Editing an antibody Fv against an EFTu-like domain

The target is the translation elongation factor EFTu-like domain-containing protein.

Target sequence: MADKAVGKVAHYYDKICVAVVDVTGQLKVGDTIKIAGKAEGDELVQTVESMEIDHEKVKEAKKGQSVGLKVDKKVYEGTPVYKATE

Starting Fv, numbered sequentially along each chain: VH: QVQLVESGGGVVRPGRSLRLSCAASGFTFSDYDMNWVRQAPGKGLEWVAYIDDDGYYKYYRDSVKGRFTISRDDSKNTLYLQMNSLRTEDTAVYYCARESLREGYSYRDRNYFLVWGLGTTVTVSS VL: DIVMTQSPLSLSVTPGEPASISCRSSQSKFSLFAPDLLDWYLQKPGHSPQLLIYLVSNLASGVPDRFSGSGSGTEYTLKISRVEAEDVGVYYCMQQYYDYFTFGQGTKLEIK

Predicted starting complex, target first:
């Protein structure tokens, strides 16, 4: 199974643990995402429980949108965001 | 005993530079995000700068951006604030402050200023 | 720029009487993931600040339960049910907004 790239970490608000993702594919609430960490094996794997655009909840983000989502581990700007295909 | 001790304050003219140090002891310094907070004479508290545990993310209040640089040396358990192009409005007592331990990255594991140093005084006057 | 406005800026309280301090944020829109990131600090005369309350209503370790916090959105309140002599000092609210921390201007509490 090959994971699909769905975006890139455009910015990270370290103080509130929110990643801004520039979406390049489809990303929905309920998807499992993977984001590489700073070190090998330090990958974030998490389910997207909610997302926001302009302080409003959204259930889906599409190519060309930027979405905020809470992440369980520190992420780094420029890192690709993958959606698990299982 | 957890302790933070600032040093490097002094009296300088506007336009000059100072480097503040904050020596940490009694805890694993490399596990903690750190901040500088200042207080002008007779005035309230003002957050200055932030550095995360691995030194990757650094944030500054707008009035010091480009002039101040926060840094850390985990091998020496020391937090630094390099202050360039000092202005009279930078006159203050400067505190270093340790945040709560970052456990998980949930907003419920809140970063608040739990441990404060004693402060070091910076006076910028002509 | 976010402004945290405290009211009153000064109060004088008879020991044993209640006190209330309010804090209002000029920022009305927050991340849905990070609402109500508001803390209260006390700076006693001649001392470094100390944490009293975090995340609106949680008492820091060692803080007496006569202190309480409440509020949400743009409005928050610190209450002391019975003021004691040791409560003298300057009280600050502080809001975390994304990457920034902003303190209120402080409220000086004195014993009448």
């Amino acid at each position: 199974m090959a994971d699909k790239a769905v975006g890139k970490v455009a910015h990270y608000y370290d103080k509130i643990c929110v990643a801004v993702v520039d979406v390049t594919g489809q990303l929905k609430v309920g998807d499992t995402i993977k984001i590489a960490g700073k070190a090998e094996g330090d990958e974030l794997v998490q389910t997207v429980e909610s997302m926001e655009i302009d302080h409003e909840k959204v259930k889906e983000a599409k190519k060309g949108q930027s979405v905020g989502l809470k992440v369980d581990k520190k992420v780094y700007e420029g890192t690709p965001v993958y959606k698990a295909t299982e | 005993q957890v302790q933070l001790v600032e040093s490097g304050g002094g009296v300088v003219r506007p336009g000059r530079s100072l480097r503040l140090s904050c020596a940490a002891s009694g805890f694993t310094f490399s596990d903690y995000d750190m901040n500088w907070v200042r207080q002008a004479p007779g005035k309230g508290l003002e957050w200055v700068a932030y550095i995360d545990d691995d030194g990757y993310y650094k944030y500054y209040r707008d009035s010091v951006k480009g002039r101040f640089t926060i840094s850390r040396d985990d091998s020496k358990n020391t937090l630094y604030l390099q202050m360039n192009s000092l202005r009279t409005e930078d006159t203050a007592v400067y505190y270093c402050a340790r945040e709560s331990l970052r456990e998980g990255y949930s907003y419920r594991d809140r970063n608040y200023f739990l441990v404060w140093g004693l402060g070091t005084t910076v006076t910028v006057s002509s | 720029d976010i402004v945290m406005t405290q009211s009153p800026l000064s109060l004088s309280v008879t020991p044993g009487e209640p006190a209330s301090i309010s804090c209002r944020s000029s920022q009305s829109k927050f991340s849905l993931f990070a609402p109500d990131l508001l803390d209260w600090y006390l700076q006693k005369p001649g001392h470094s600040p100390q944490l009293l309350i975090y995340l609106v209503s949680n008492l820091a370790s060692g803080v007496p339960d006569r202190f309480s916090g409440s509020g949400s959105g743009t409005e928050y309140t610190l209450k002391i049910s019975r003021v004691e002599a040791e409560d003298v000092g300057v009280y600050y609210c502080m809001q975390q907004y994304y990457d920034y921390f902003t303190f209120g201007q402080g409220t000086k509490l004195e014993i009448k």

All structures and binding outcomes here are computed, and none has been measured.

1. What does heavy Y57V do to the starting design? Prediction: the mutant ranks far worse. Heavy Tyr57 lies against target Tyr12, Asp14 and Lys74 and hydrogen bonds to the backbone of target Val75. Valine is probably too short to cover this patch, although the mutant cannot be placed reliably on the target.

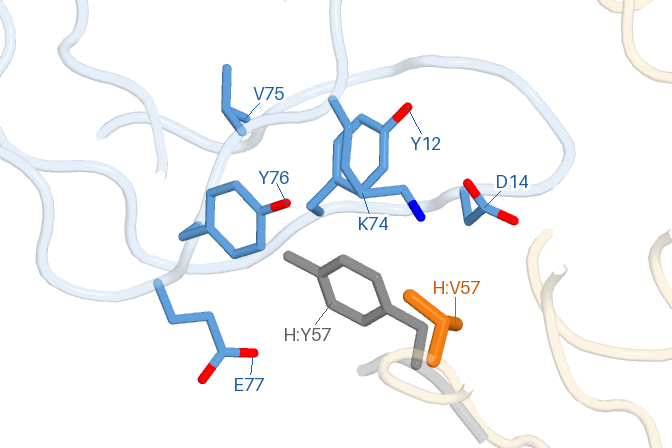
Heavy Y57V, with the old side chain gray, the new one orange, and target residues including Tyr12, Asp14 and Lys74 blue. The close-ups each come from a single predicted structure, whose polar contacts are dashed; the text follows the consensus of the predictions, so the two can differ.

2. How does heavy Y57N + light F33Q + light D99Q fare? Prediction: it is a much poorer predicted binder, with an uncertain binding mode. Besides the heavy Tyr57 ring, it gives up light Phe33, which nestles among target Val18, Ser50 to Glu52 and Gly68 to Lys70, and light Asp99, which touches target Tyr13. Flexible amides are plausibly poor substitutes for the two rings.

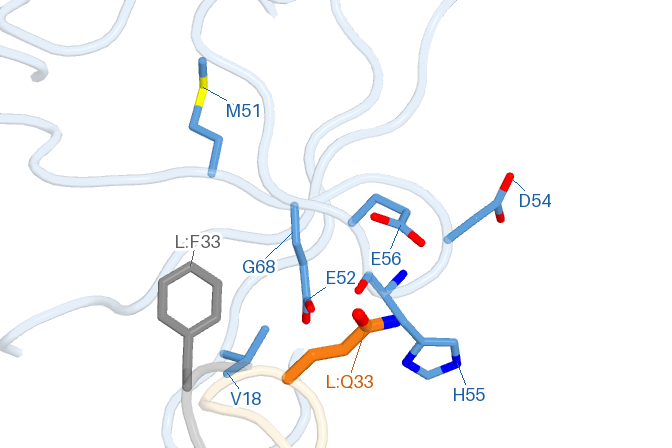
Light F33Q, overlaid on the parent's pose, near target Val18, Met51 and Glu52.

3. What follows from heavy Y50F + heavy Y105R + light S31R? Prediction: the modelled interface deteriorates. Without a hydroxyl, heavy Phe50 loses the hydrogen bond to target Asp14. Heavy Tyr105 spans target Cys17 and Asp72 to Lys74, whereas arginine keeps only Asp72. Light Arg31 bonds to target Glu52 only through backbone. Any of these changes could contribute.

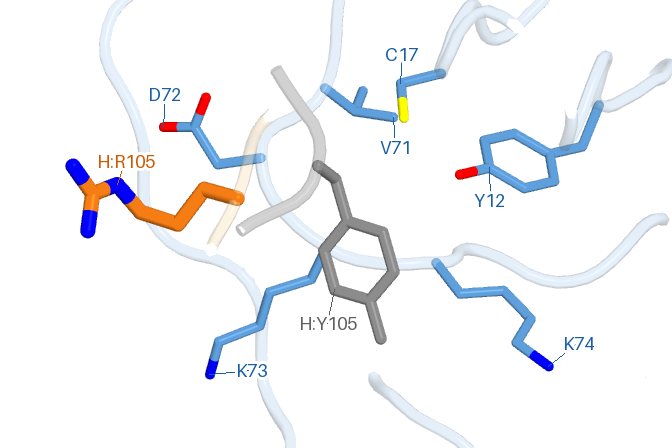
Heavy Y105R beside target Cys17, Asp72, Lys73 and Lys74.

4. What happens with heavy Y57F? Prediction: the mutant ranks better and becomes the parent sequence. Phenylalanine gives up the hydrogen bond to target Val75, keeps the other ring contacts and adds target Tyr76, which loses its bond to heavy Asp54. This suggests that the ring matters here and the hydroxyl is dispensable.

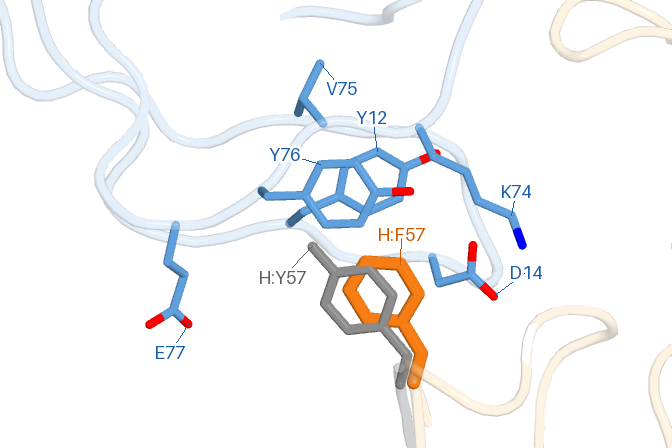
Heavy Y57F among target Tyr12, Asp14, Lys74 and Tyr76.

5. Where does heavy Y59K + light K29G + light D99L rank? Prediction: far worse than the parent sequence, and no dependable structure emerges. In the parent, heavy Tyr59 rests on target Asp14 and Lys15, light Lys29 on target His55, and light Asp99 on target Tyr13. A lysine near target Lys15 may be repelled, but its effect cannot be separated from the others.

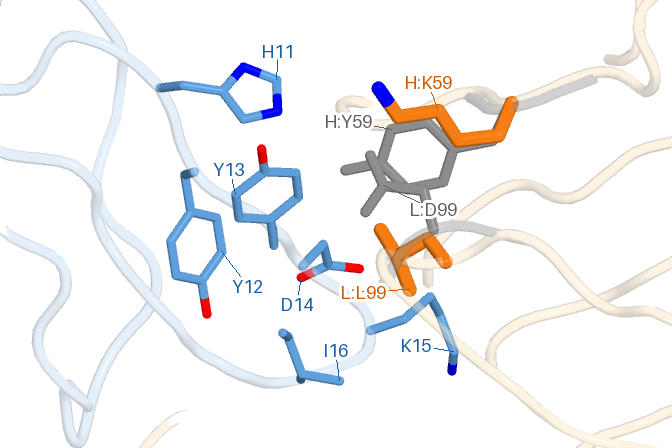
Heavy Y59K + light D99L, overlaid on the parent's pose, near target Tyr13, Asp14 and Lys15.

6. Does heavy R102Y + light S31I + light L32Q help or hurt? Prediction: a large predicted loss. The edits remove the heavy Arg102 salt bridge to target Asp14, the light Ser31 hydroxyl near target Glu52, and the leucine lying along target His55 to Lys57. Where the new side chains settle is unclear.

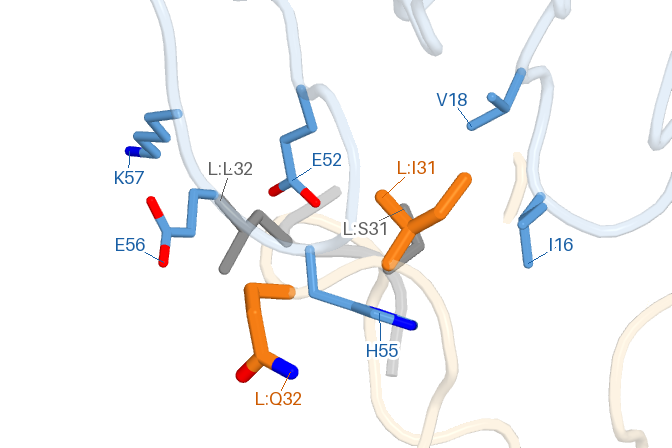
Light S31I + light L32Q near target Glu52, His55 and Lys57.

7. What comes of heavy F57S + heavy S106E + light F101K? Prediction: the combination is predicted to destabilize the complex greatly, leaving its geometry unresolved. Serine lacks the heavy Phe57 ring, and light Lys101 puts a positive charge where phenylalanine meets target Lys15. Both are plausible costs, while heavy Ser106 has no lasting contact to lose.

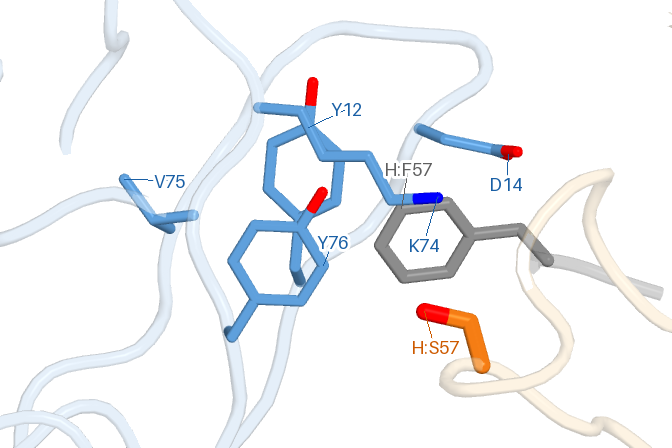
Heavy F57S beside target Tyr12, Asp14, Lys74 and Tyr76.

8. What is the effect of heavy R102G alone? Prediction: the mutant is a poorer predicted binder. Heavy Arg102 pairs with target Asp14, while glycine makes no persistent contact. The salt bridge seems to outweigh arginine's proximity to target Lys74, though glycine may also loosen the loop.

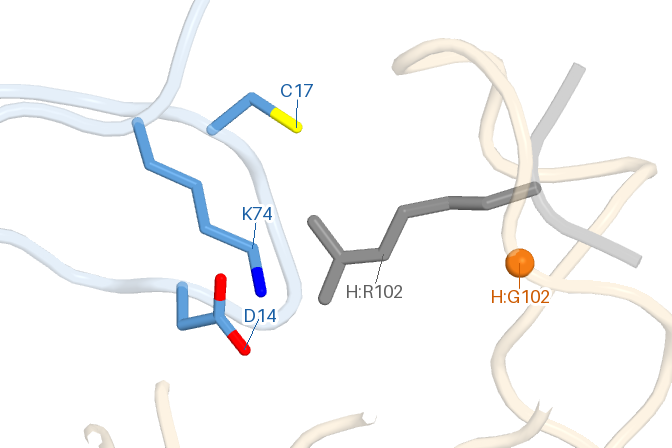
Heavy R102G near target Asp14, Cys17 and Lys74.

9. How does the complex respond to heavy Y56D + heavy L101R + light L32E? Prediction: the modelled interface improves, and all three edits enter the parent sequence. Heavy Tyr56 only leans on target Tyr76, whereas aspartate also hydrogen bonds to it and forms a salt bridge with target Lys38. Light Glu32 turns leucine's contact with target Lys57 into a salt bridge and bonds to target Ser50, despite the nearby target Glu52. Heavy 101 has no steady contact before or after. Charge pairing with the two lysines is the likely benefit, though no edit is tested alone.

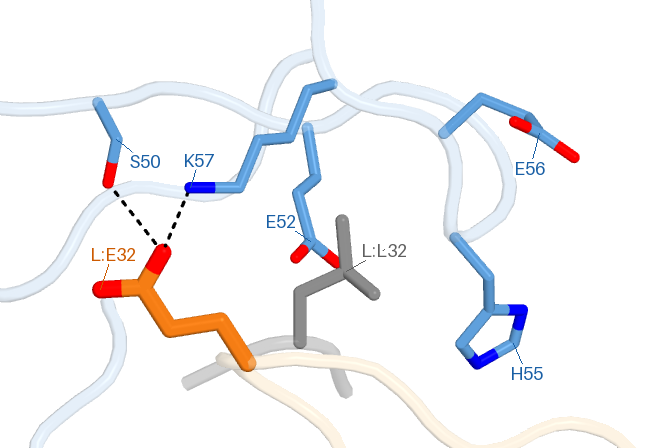
Light L32E among target Ser50, Glu52 and Lys57.

10. What about heavy D33Q + heavy Y50N + heavy R102K? Prediction: this mutant ranks worse. Heavy Gln33 replaces an acid close to target Asp14 and hydrogen bonds to both Asp14 and Lys15. However, heavy Asn50 loses tyrosine's bond to target Asp14, and heavy Lys102 loses the salt bridge while staying near target Lys74. Keeping a charge need not keep its contact.

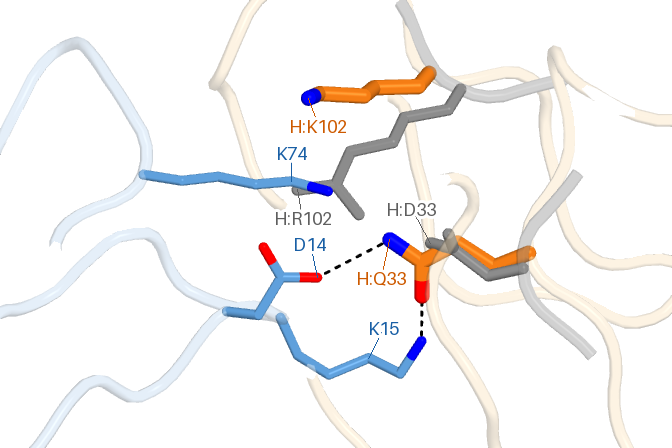
Heavy D33Q + heavy R102K beside target Asp14, Lys15 and Lys74.

11. Which way does heavy D33N + light A34L + light F101D go? Prediction: a predicted gain, making this mutant the parent sequence. Heavy Asn33 removes a negative charge beside target Asp14, light Leu34 reaches target Ile16, and light Asp101 trades packing against target Lys15 for a salt bridge. Each change makes chemical sense, but the credit belongs to the set.

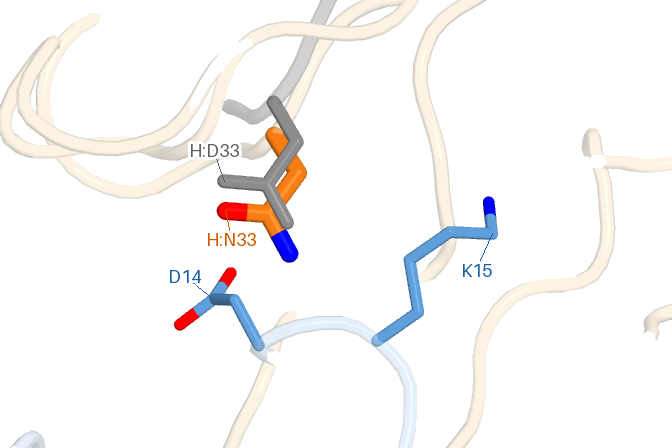
Heavy D33N next to target Asp14 and Lys15.

12. How does heavy Y50V + heavy D52E + light D101S compare? Prediction: it is a far poorer predicted binder, with no trustworthy placement. Valine cannot supply the heavy Tyr50 hydrogen bond to target Asp14, and serine cannot form the salt bridge to target Lys15. Lengthening heavy Asp52 may also disturb its pairing with target Lys74.

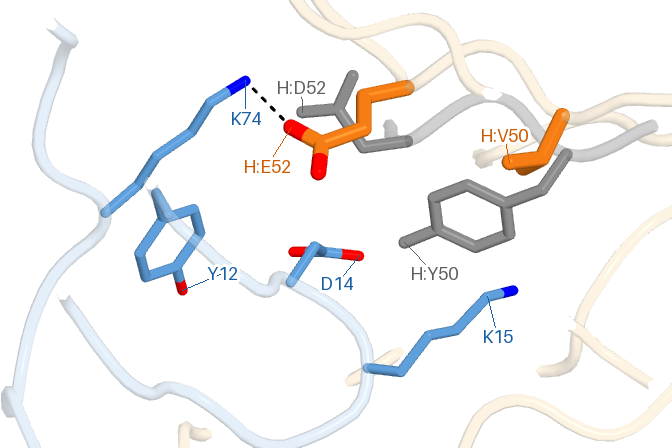
Heavy Y50V + heavy D52E near target Asp14, Lys15 and Lys74.

13. What results from heavy F57N + light S31L + light Y97R? Prediction: the modelled interface deteriorates sharply. Heavy Asn57 hydrogen bonds to target Asp14 but lets go of Tyr12, Lys74 and Tyr76. Light Leu31 exchanges a hydrogen bond to target Glu52 for packing, and light Arg97 finds no steady partner. The new contacts apparently cannot make up for those lost.

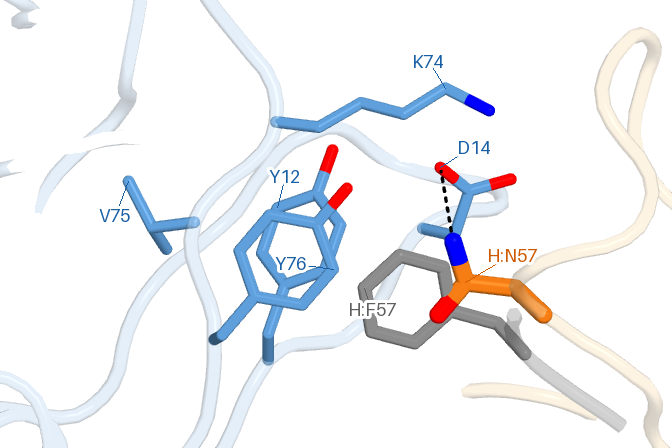
Heavy F57N among target Tyr12, Asp14, Lys74 and Tyr76.

14. Is heavy D56P + heavy F57H + light L37V a gain or a loss? Prediction: the predicted loss is large. Heavy Pro56 forfeits the salt bridge to target Lys38 and the hydrogen bond to target Tyr76, and heavy His57 no longer reaches that tyrosine. Light Leu37 only grazes target Ile16, so the heavy edits are the likelier cause.

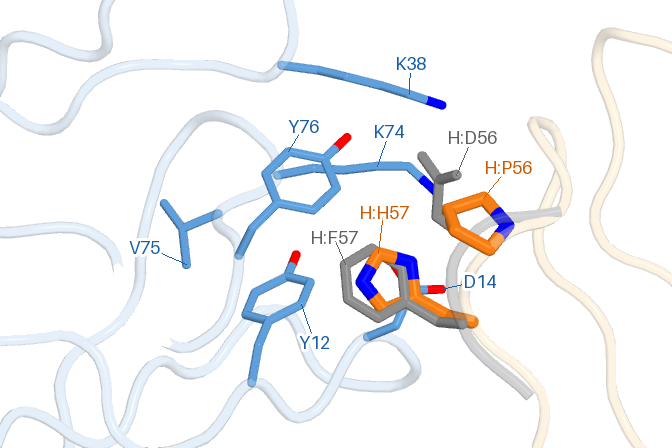
Heavy D56P + heavy F57H near target Tyr12, Lys38 and Tyr76.

15. What does heavy Y50Q + heavy R102N + heavy Y105F do? Prediction: it is predicted to destabilize the complex. Heavy 50 and 102 both lose hydrogen bonds to target Asp14. Heavy Gln50 bonds to target Lys15 instead, while heavy Glu99 loses its salt bridge there. Heavy Phe105 retains only target Asp72, hinting that this position's hydroxyl helps seat the ring.

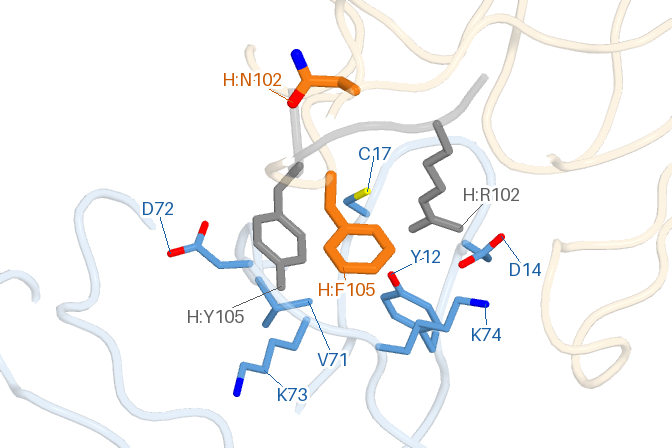
Heavy R102N + heavy Y105F beside target Asp14, Cys17 and Asp72.

16. How does heavy F57W perform? Prediction: it ranks worse. Tryptophan still covers target Tyr12, Asp14 and Tyr76 but loses Lys74. The bulkier ring probably fits this patch less well than phenylalanine does.

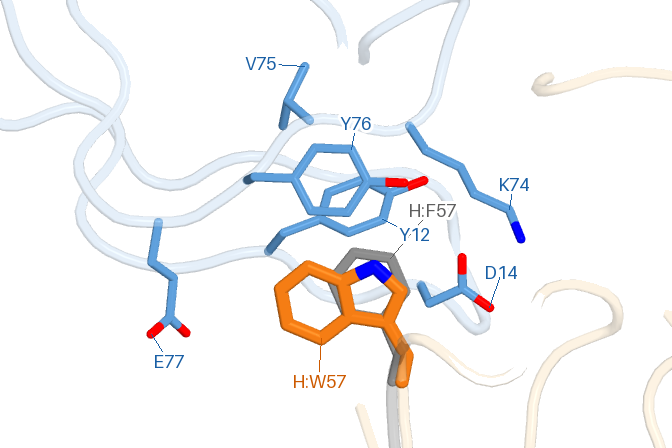
Heavy F57W among target Tyr12, Asp14, Lys74 and Tyr76.

17. What changes with heavy R102H + heavy S106R + light D99Y? Prediction: the result is a poorer predicted binder. Light Tyr99 keeps target Tyr13 and adds a hydrogen bond to target His11. However, heavy His102 drops arginine's bond to the target Asp14 backbone, and heavy Arg106 engages nothing consistently. Heavy Phe57, Tyr59 and Tyr105 also shed contacts, which may add to the cost.

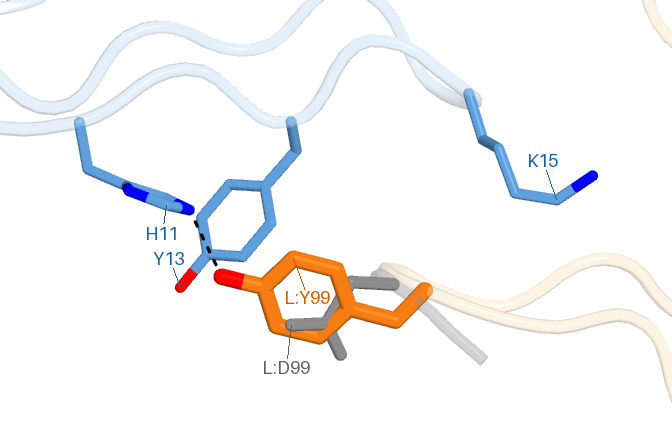
Light D99Y near target His11, Tyr13 and Lys15.

The best design overall is mutant 11, which ranks far better than the start and has a confidently modelled interface. It carries heavy D33N + Y56D + Y57F + L101R and light L32E + A34L + F101D.

Final sequence: VH: QVQLVESGGGVVRPGRSLRLSCAASGFTFSDYNMNWVRQAPGKGLEWVAYIDDDGDFKYYRDSVKGRFTISRDDSKNTLYLQMNSLRTEDTAVYYCARESRREGYSYRDRNYFLVWGLGTTVTVSS VL: DIVMTQSPLSLSVTPGEPASISCRSSQSKFSEFLPDLLDWYLQKPGHSPQLLIYLVSNLASGVPDRFSGSGSGTEYTLKISRVEAEDVGVYYCMQQYYDYDTFGQGTKLEIK

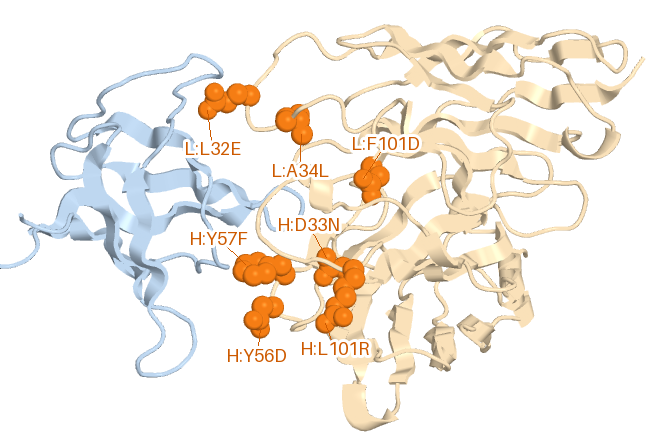
The final complex, with the target pale blue, the binder pale orange and the side chains that differ from the start as orange spheres.

Against this target, the predictions favor well-fitted aromatic rings. Phenylalanine is the best residue tried at heavy 57, where it covers target Tyr12, Asp14, Lys74 and Tyr76. Evidence from combined edits also supports keeping light Phe33 against the patch around target Val18, and tyrosines at heavy 50, 59 and 105.

They also favor acids facing the target's lysines: heavy Asp52 to Asp54 for Lys74, heavy Asp56 for Lys38, light Glu32 for Lys57, and heavy Glu99 with light Asp101 for Lys15. Target Asp14 appears best served by hydrogen bond donors, notably heavy Tyr50 and Arg102, with a neutral residue at heavy 33. Light Ser31 offers a small polar partner for target Glu52, and light Leu34 a hydrophobic one for target Ile16.

The predictions argue against shrinking or enlarging the ring at heavy 57, replacing heavy Arg102 and, less certainly, placing lysine near target Lys15. New hydrogen bonds do not appear to pay when they come at the expense of ring packing or the contacts around target Asp14.